The binder covers a surface of loops, helices and strands on a RES domain-containing protein from Salinibacter, where exposed tyrosines and prolines lie among charged side chains.

Target sequence: MSKTTAWRITSEKYAETAFSGEGAKEYGGRFNSPGTPVVYTSESISLATLELLAKAGRRQRLSDRIVLPVAFDEPQVIAHDEKDLPEGWAARPYGPASQQVGDEWVQSEASLILRVPSVVVPAECNYLINPGHPEFGELEIGEPRPLNPDPRLPAD

Starting design, a helical minibinder of 67 residues: NERIRRTMEKVLANLRALRKALEEELADPEGKNYSPARDEVDLSADEIREYIAAFQEDLAEARRRLQ

In silico complex, binder last:
């Protein structure tokens, strides 16, 4: 089976809980309502960085961030293209339509990973992880390393 | 009606989460301390207020549909 690697950026203070889904559970996100734990990862470090910068709409403090790789098998992934998502999934702000997709996916335990298009770079994908899925222990979470962004990126 | 009620519950949950995020942003406006809100809702206080207003409009519409 081929392995896929996805990437999560978080603060180094929270490296040990980076894959708990508790932040998304507390505040919600595009693909989960508050109360549903989900871990958001991206297909590349560059997409993860852009997702972070675009989310704020302003410069981020990137120097305190770490990046964590996670690897999983292709059969553990359910993929949604844009045509598989409800109308309004890409709205800003996000709303219940796309949140329901993730909530139902988590509740059903249909797969460990859900691949969804990125609103930031539509040709690229993010990988959602269900931290409560029975196969969660099969994830290969690698060592954290500093993000170390190029100083020419917006940082102030 | 069940679909509308479920949508209303999600909108209410989003409003509660965003109000909590607003309180956290106002308490630490320079972002000197990490918080889950900054990782998931990395918005300024003004942006959070804009999201709250949008969800409040969604709630009002859902309530009208139930009447």
């Amino acid at each position: 089976m081929s392995k896929t690697t996805a990437w999560r950026i978080t603060s180094e203070k929270y490296a040990e809980t980076a894959f708990s889904g508790e932040g998304a559970k507390e505040y919600g996100g595009r693909f989960n309502s508050p109360g549903t734990p989900v871990v958001y990862t991206s297909e590349s470090i560059s997409l993860a960085t852009l997702e972070l910068l675009a989310k704020a709409g302003r410069r981020q403090r990137l120097s305190d961030r770490i990046v964590l790789p996670v690897a999983f098998d292709e059969p553990q992934v359910i993929a949604h293209d844009e045509k598989d998502l409800p109308e309004g999934w890409a709205a800003r702000p996000y709303g219940p339509a796309s949140q329901q997709v993730g909530d139902e996916w988590v509740q059903s335990e249909a797969s460990l990973i859900l691949r969804v298009p990125s609103v930031v770079v539509p040709a690229e994908c993010n990988y959602l992880i269900n931290p409560g899925h029975p196969e969660f222990g099969e994830l290969e979470i690698g060592e954290p390393r500093p993000l170390n962004p190029d100083p020419r990126l917006p940082a102030d | 009606n069940e679909r509308i009620r479920r949508t209303m519950e999600k909108v209410l949950a989003n409003l509660r989460a965003l109000r909590k995020a607003l309180e956290e942003e106002l308490a630490d406006p320079e972002g000197k301390n990490y918080s889950p809100a900054r990782d998931e809702v990395d918005l300024s206080a003004d942006e959070i207020r804009e999201y709250i207003a949008a969800f409040q409009e969604d709630l009002a519409e859902a309530r009208r549909r139930l009447q």

All structures and binding effects described here are predicted by computation, and none is measured in a laboratory.

Trial 1. What happens when binder Glu40, in helix 2, changes to Asp?

Prediction: Binding is expected to stay about the same, so the starting design remains the current lead. The shorter acid keeps the salt bridge to target Arg8 and the contact with target Gly23, and hydrogen-bonds to the backbone of target Ala24. Either acid seems to fit.

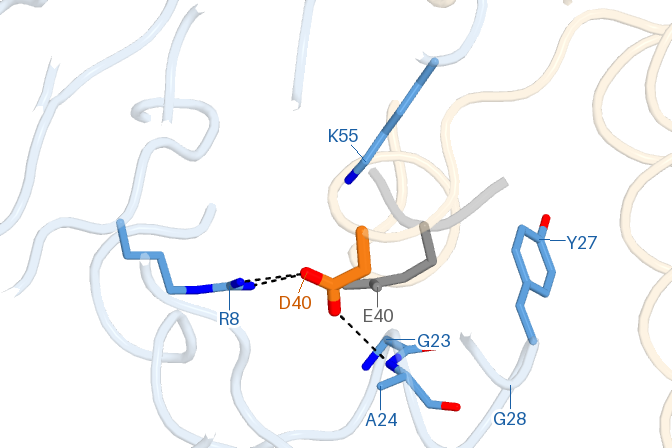
Glu40 to Asp, with the old side chain gray, the new one orange, and target residues including Arg8, Gly23 and Ala24 blue. Here and below, any dashes link polar atoms that lie close in one sampled model; the text follows the consensus of the predictions, so the two can differ.

Trial 2. What about Glu40 to Phe, together with Leu43 to Phe in the following loop?

Prediction: The calculation strongly disfavors the pair, and finds no reliable placement for the binder. Phenylalanine cannot form a salt bridge with target Arg8, a plausible cause, although Leu43, which has no steady partner on the target, changes too.

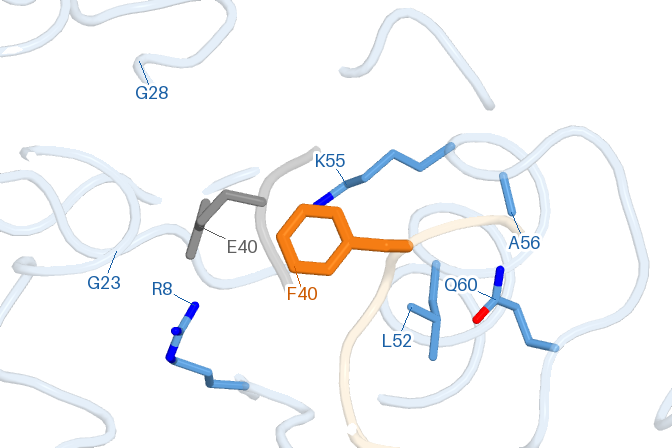
Glu40 to Phe, overlaid on the earlier pose near target Arg8, Gly23 and Lys55.

Trial 3. How does the binder fare with Tyr34 to Leu, in a loop, and Asp39 to Gly, in helix 2?

Prediction: It is far less likely to bind, by the model, and its position becomes uncertain. Binder Tyr34 rests against target Ser11 and Tyr14, while binder Asp39 hydrogen-bonds to target Thr10 and pairs with target Arg65. Glycine removes that acid and may loosen the helix, but the two effects cannot be separated.

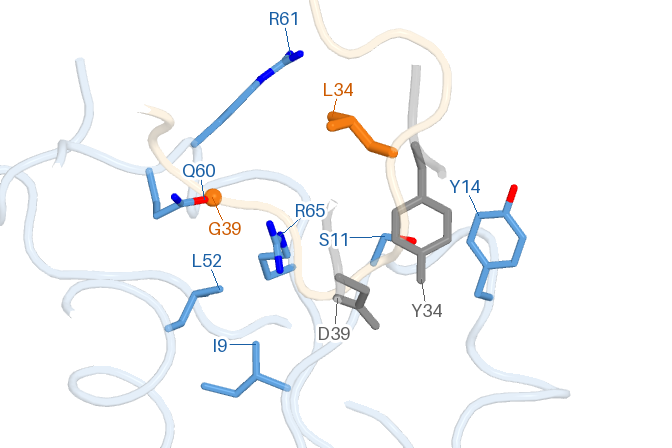
Tyr34 to Leu and Asp39 to Gly, overlaid on the earlier pose near target Ser11, Tyr14 and Arg65.

Trial 4. What is the effect of Asp42 to Gly, in the loop after helix 2?

Prediction: The predicted effect is positive, and this becomes the current lead. Both residues only graze target Lys55, Ala56 and Gln60, but the binder shifts. Its Asn14 now meets target Pro34, and its Phe55 and Asp58 meet target Pro96. Binder Lys10 leaves that proline, and binder Asp39 loses a backbone hydrogen bond to target Lys55. Glycine's flexibility may permit the resettling.

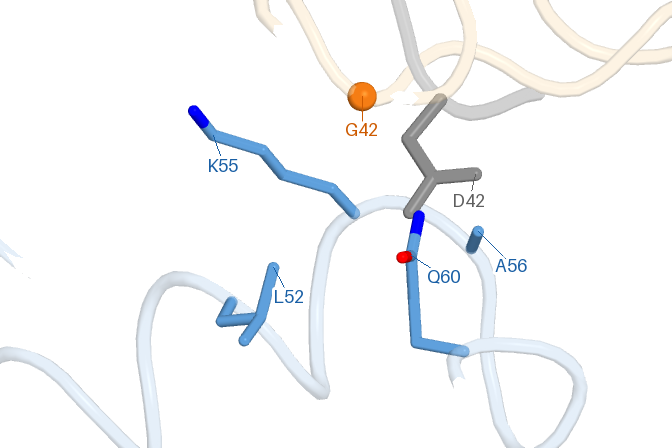
Asp42 to Gly beside target Lys55, Ala56 and Gln60.

Trial 5. What follows from Ala17 to Ile in helix 1, with Arg38 to His in helix 2?

Prediction: The variant is predicted to bind much more weakly, with no dependable pose. Binder Ala17 sits against target Tyr27 and Pro34, where isoleucine may be too bulky. Binder Arg38 only brushes target Gln60, but its replacement could also contribute.

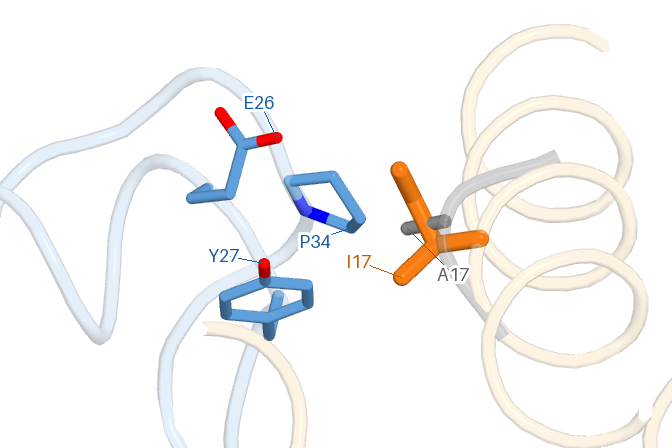
Ala17 to Ile beside target Glu26, Tyr27 and Pro34.

Trial 6. What if Arg38 to His is paired with Phe55 to Ile, in helix 3?

Prediction: The computed effect is strongly negative, and the binding arrangement is unresolved. Binder Phe55 lies over target Gly95 and Pro96, which may suit a flat ring better than a branched chain. Since this trial and the previous one share His38, that residue could also explain both.

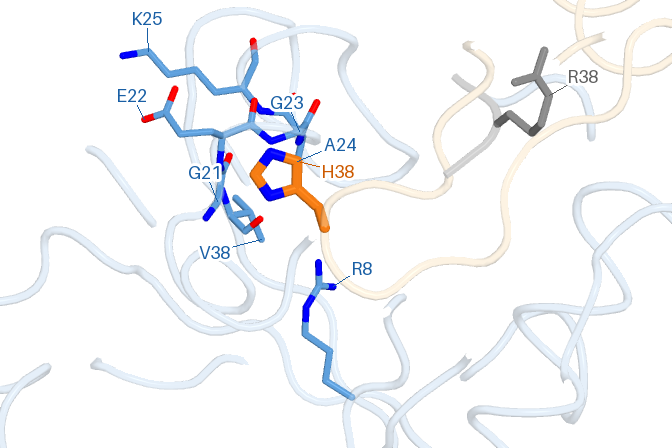
Arg38 to His, overlaid on the earlier pose near target Arg8, Glu22 and Gly23.

Trial 7. How does Asp39 to Glu compare with the current lead?

Prediction: It is predicted to bind more tightly, and is carried forward. In the shifted pose, binder Asp39 scarcely reaches target Tyr14 and Arg65. Glutamate rests against that tyrosine, forms a salt bridge with that arginine, and hydrogen-bonds to target Thr10 and the backbone of target Ser11. The extra methylene apparently supplies the reach.

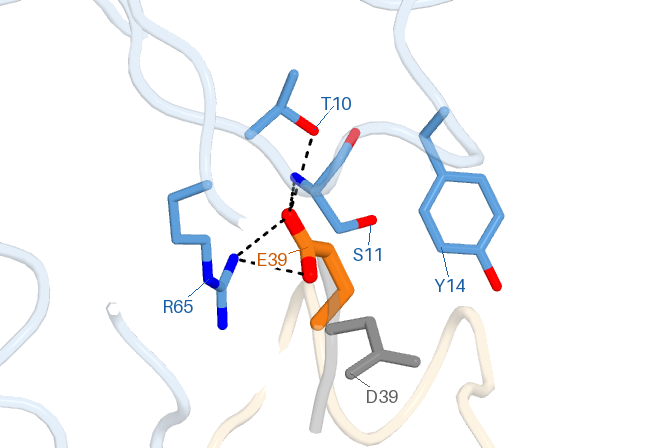
Asp39 to Glu beside target Thr10, Ser11, Tyr14 and Arg65.

Trial 8. What do Ala13 to Ile, in helix 1, and Tyr34 to Met do together?

Prediction: The calculation favors them, and both are kept. Binder Ile13 offers target Pro34 more nonpolar surface than alanine does. Binder position 34 trades contacts with target Ser11 and Lys13 for a backbone hydrogen bond to target Tyr14. Elsewhere, binder Lys10 gains contacts with target Pro96 and Gln100, while some contacts with target Tyr27 disappear. Neither replacement can be credited alone.

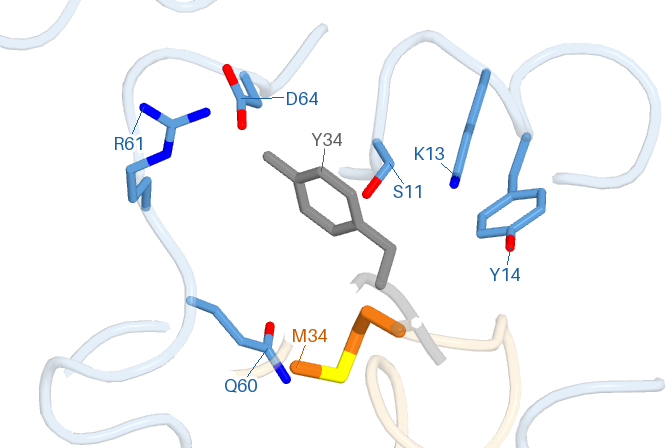
Tyr34 to Met beside target Ser11, Lys13 and Tyr14.

Trial 9. What comes of Pro36 to Ile, in helix 2, with Phe55 to Tyr?

Prediction: This variant is less likely to bind, by the model. Binder Ile36 adds a backbone hydrogen bond to target Tyr14 and touches target Gly23. Binder Tyr55 hydrogen-bonds to the backbone of target Tyr94 but leaves target Pro96, as does binder Thr7. The lost packing may outweigh the new bonds.

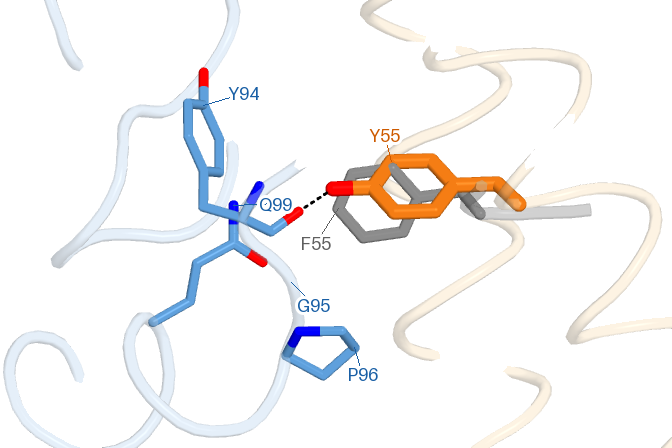
Phe55 to Tyr beside target Tyr94, Gly95 and Pro96.

Trial 10. What does Tyr51 to Ser, in helix 3, do?

Prediction: Weaker binding is expected. Binder Tyr51 spans target Pro93 and Tyr94, whereas serine reaches only the proline. Binder Lys10 also loses its hydrogen bond to target Gln100. Serine is probably too small to cover this loop.

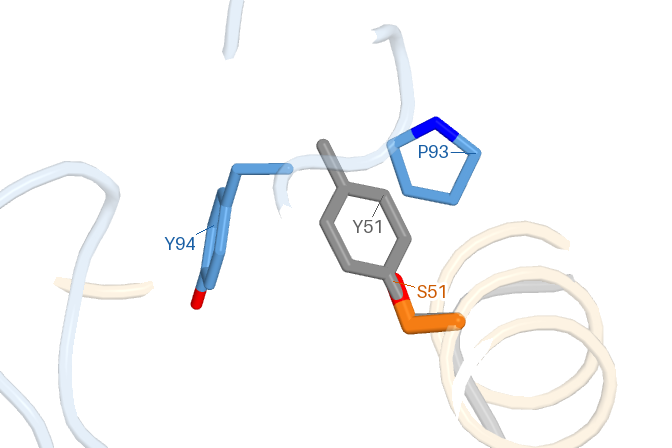
Tyr51 to Ser beside target Pro93 and Tyr94.

Trial 11. How do Pro36 to Met and Val41 to Leu, both in helix 2, fare?

Prediction: The variant is more likely to bind, by the model, and becomes the current lead. Where proline meets only target Tyr14, binder Met36 adds a backbone hydrogen bond to it and extends across target Thr17, Glu22 and Gly23. Binder Leu41 keeps valine's contact with target Tyr27. Methionine's reach and its backbone NH, which proline lacks, plausibly help, though leucine may share the credit.

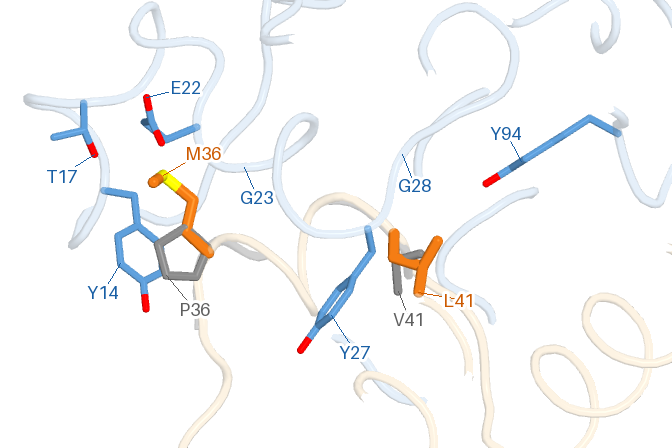
Pro36 to Met and Val41 to Leu beside target Tyr14, Thr17, Glu22 and Tyr27.

Trial 12. What happens with Ala37 to Tyr, in helix 2?

Prediction: The replacement is heavily disfavored by the calculation, which cannot place the binder reliably. Alanine fits against target Glu26 and Tyr27, probably leaving no room for a ring.

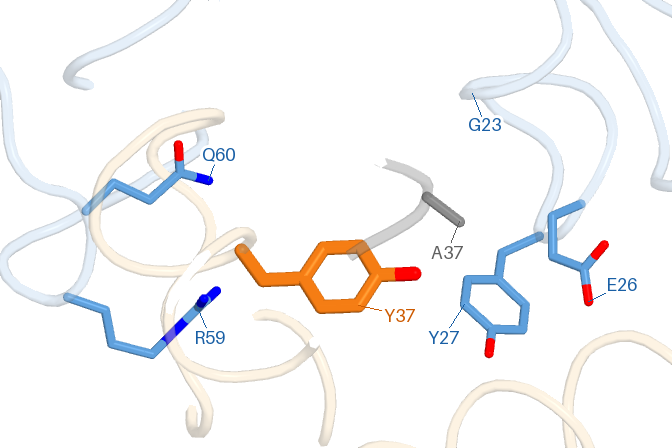
Ala37 to Tyr, overlaid on the earlier pose near target Gly23, Glu26 and Tyr27.

Trial 13. What about Lys20 to Trp, in helix 1, with Tyr51 to Met?

Prediction: Much weaker binding is predicted. Binder Lys20 forms a salt bridge with target Glu26 and leans on target Tyr27, whereas tryptophan makes no lasting contact. Binder Met51 still covers target Pro93 and Tyr94. The lost lysine is therefore the likelier cause, though binder Lys10 also loses packing and binder Arg38 approaches the like-charged target Arg59.

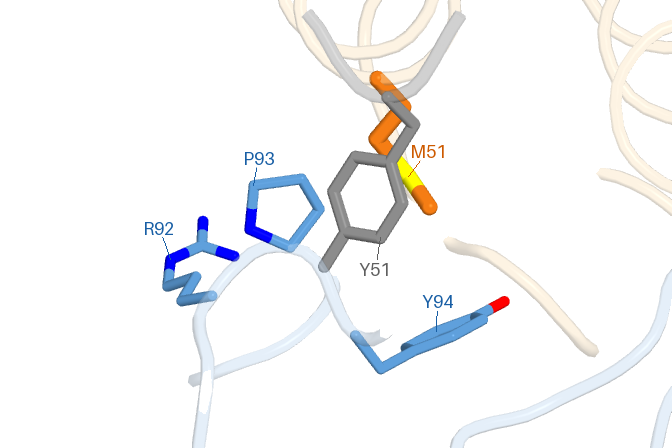
Tyr51 to Met beside target Arg92, Pro93 and Tyr94.

Trial 14. What is the effect of Ile13 to Leu?

Prediction: The computed effect is roughly neutral, and isoleucine stays. Leucine makes only glancing contact with target Pro34, suggesting that the exact fit here matters little.

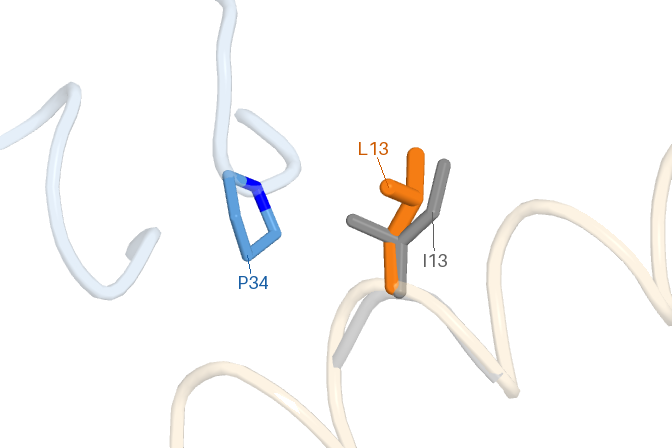
Ile13 to Leu beside target Pro34.

Trial 15. How does Met34 to Ile compare?

Prediction: Modelled binding is essentially unchanged, and methionine stays. Both residues hydrogen-bond to target Lys13 and Tyr14 through their backbone, which may explain why either side chain serves.

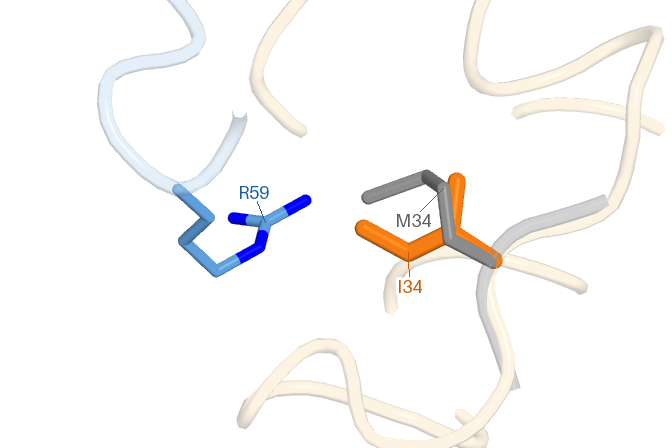
Met34 to Ile, shown with target Arg59.

Trial 16. What follows from Ser35 to Met and Ser44 to Gln, both in binder loops?

Prediction: The variant is far less likely to bind, by the model, and has no trustworthy pose. Binder Ser35 only skims target Tyr14, and binder Ser44 has no steady target contact, so the contacts do not explain this result.

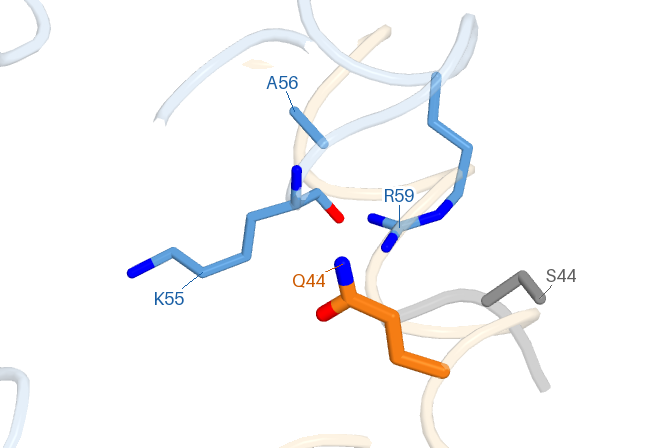
Ser44 to Gln, overlaid on the earlier pose near target Lys55, Ala56 and Arg59.

The best design overall comes from trial 11 and carries Ala13 to Ile, Tyr34 to Met, Pro36 to Met, Asp39 to Glu, Val41 to Leu and Asp42 to Gly. It is predicted to bind far more tightly than the start, with a confidently modelled interface.

Final sequence: NERIRRTMEKVLINLRALRKALEEELADPEGKNMSMAREELGLSADEIREYIAAFQEDLAEARRRLQ

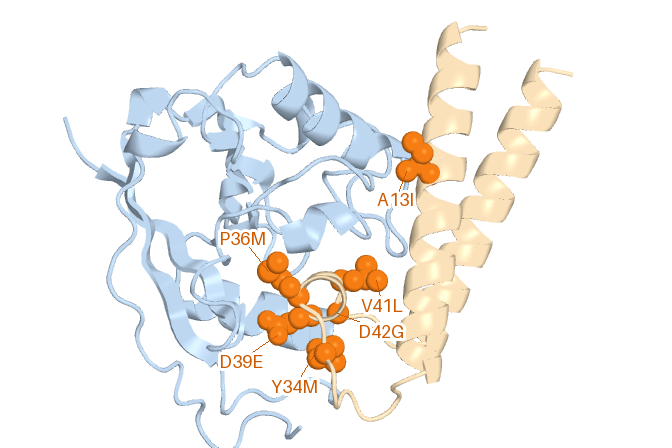
The final complex, with the target pale blue, the binder pale orange, and side chains that differ from the start as orange spheres.

The predictions favor a binder that surrounds target Tyr27, using Ala17, Lys20, Ala21, Glu24, Ala37 and Leu41, with the lysine also pairing with target Glu26. In helix 2 they favor glutamate at 39, long enough to reach target Thr10 and Ser11, and either acid at 40 for target Arg8. Glycine is preferred at loop position 42, and methionine at 36 together with leucine at 41. Binder positions 13 and 34 tolerate similar nonpolar side chains.

The target stretch from Pro93 to Pro96 appears to want broad side chains such as binder Tyr51 and Phe55, while binder Lys10 and Asn14 supply polar partners for target Asp103 and Gln99, respectively. The clearest things to avoid are a bulky ring at binder position 37 and a small polar residue at 51. Paired replacements argue, less certainly, against removing the binder's charges at 20, 39 or 40, enlarging its Ala17, or altering its Ser35, Arg38, Ser44 or Phe55.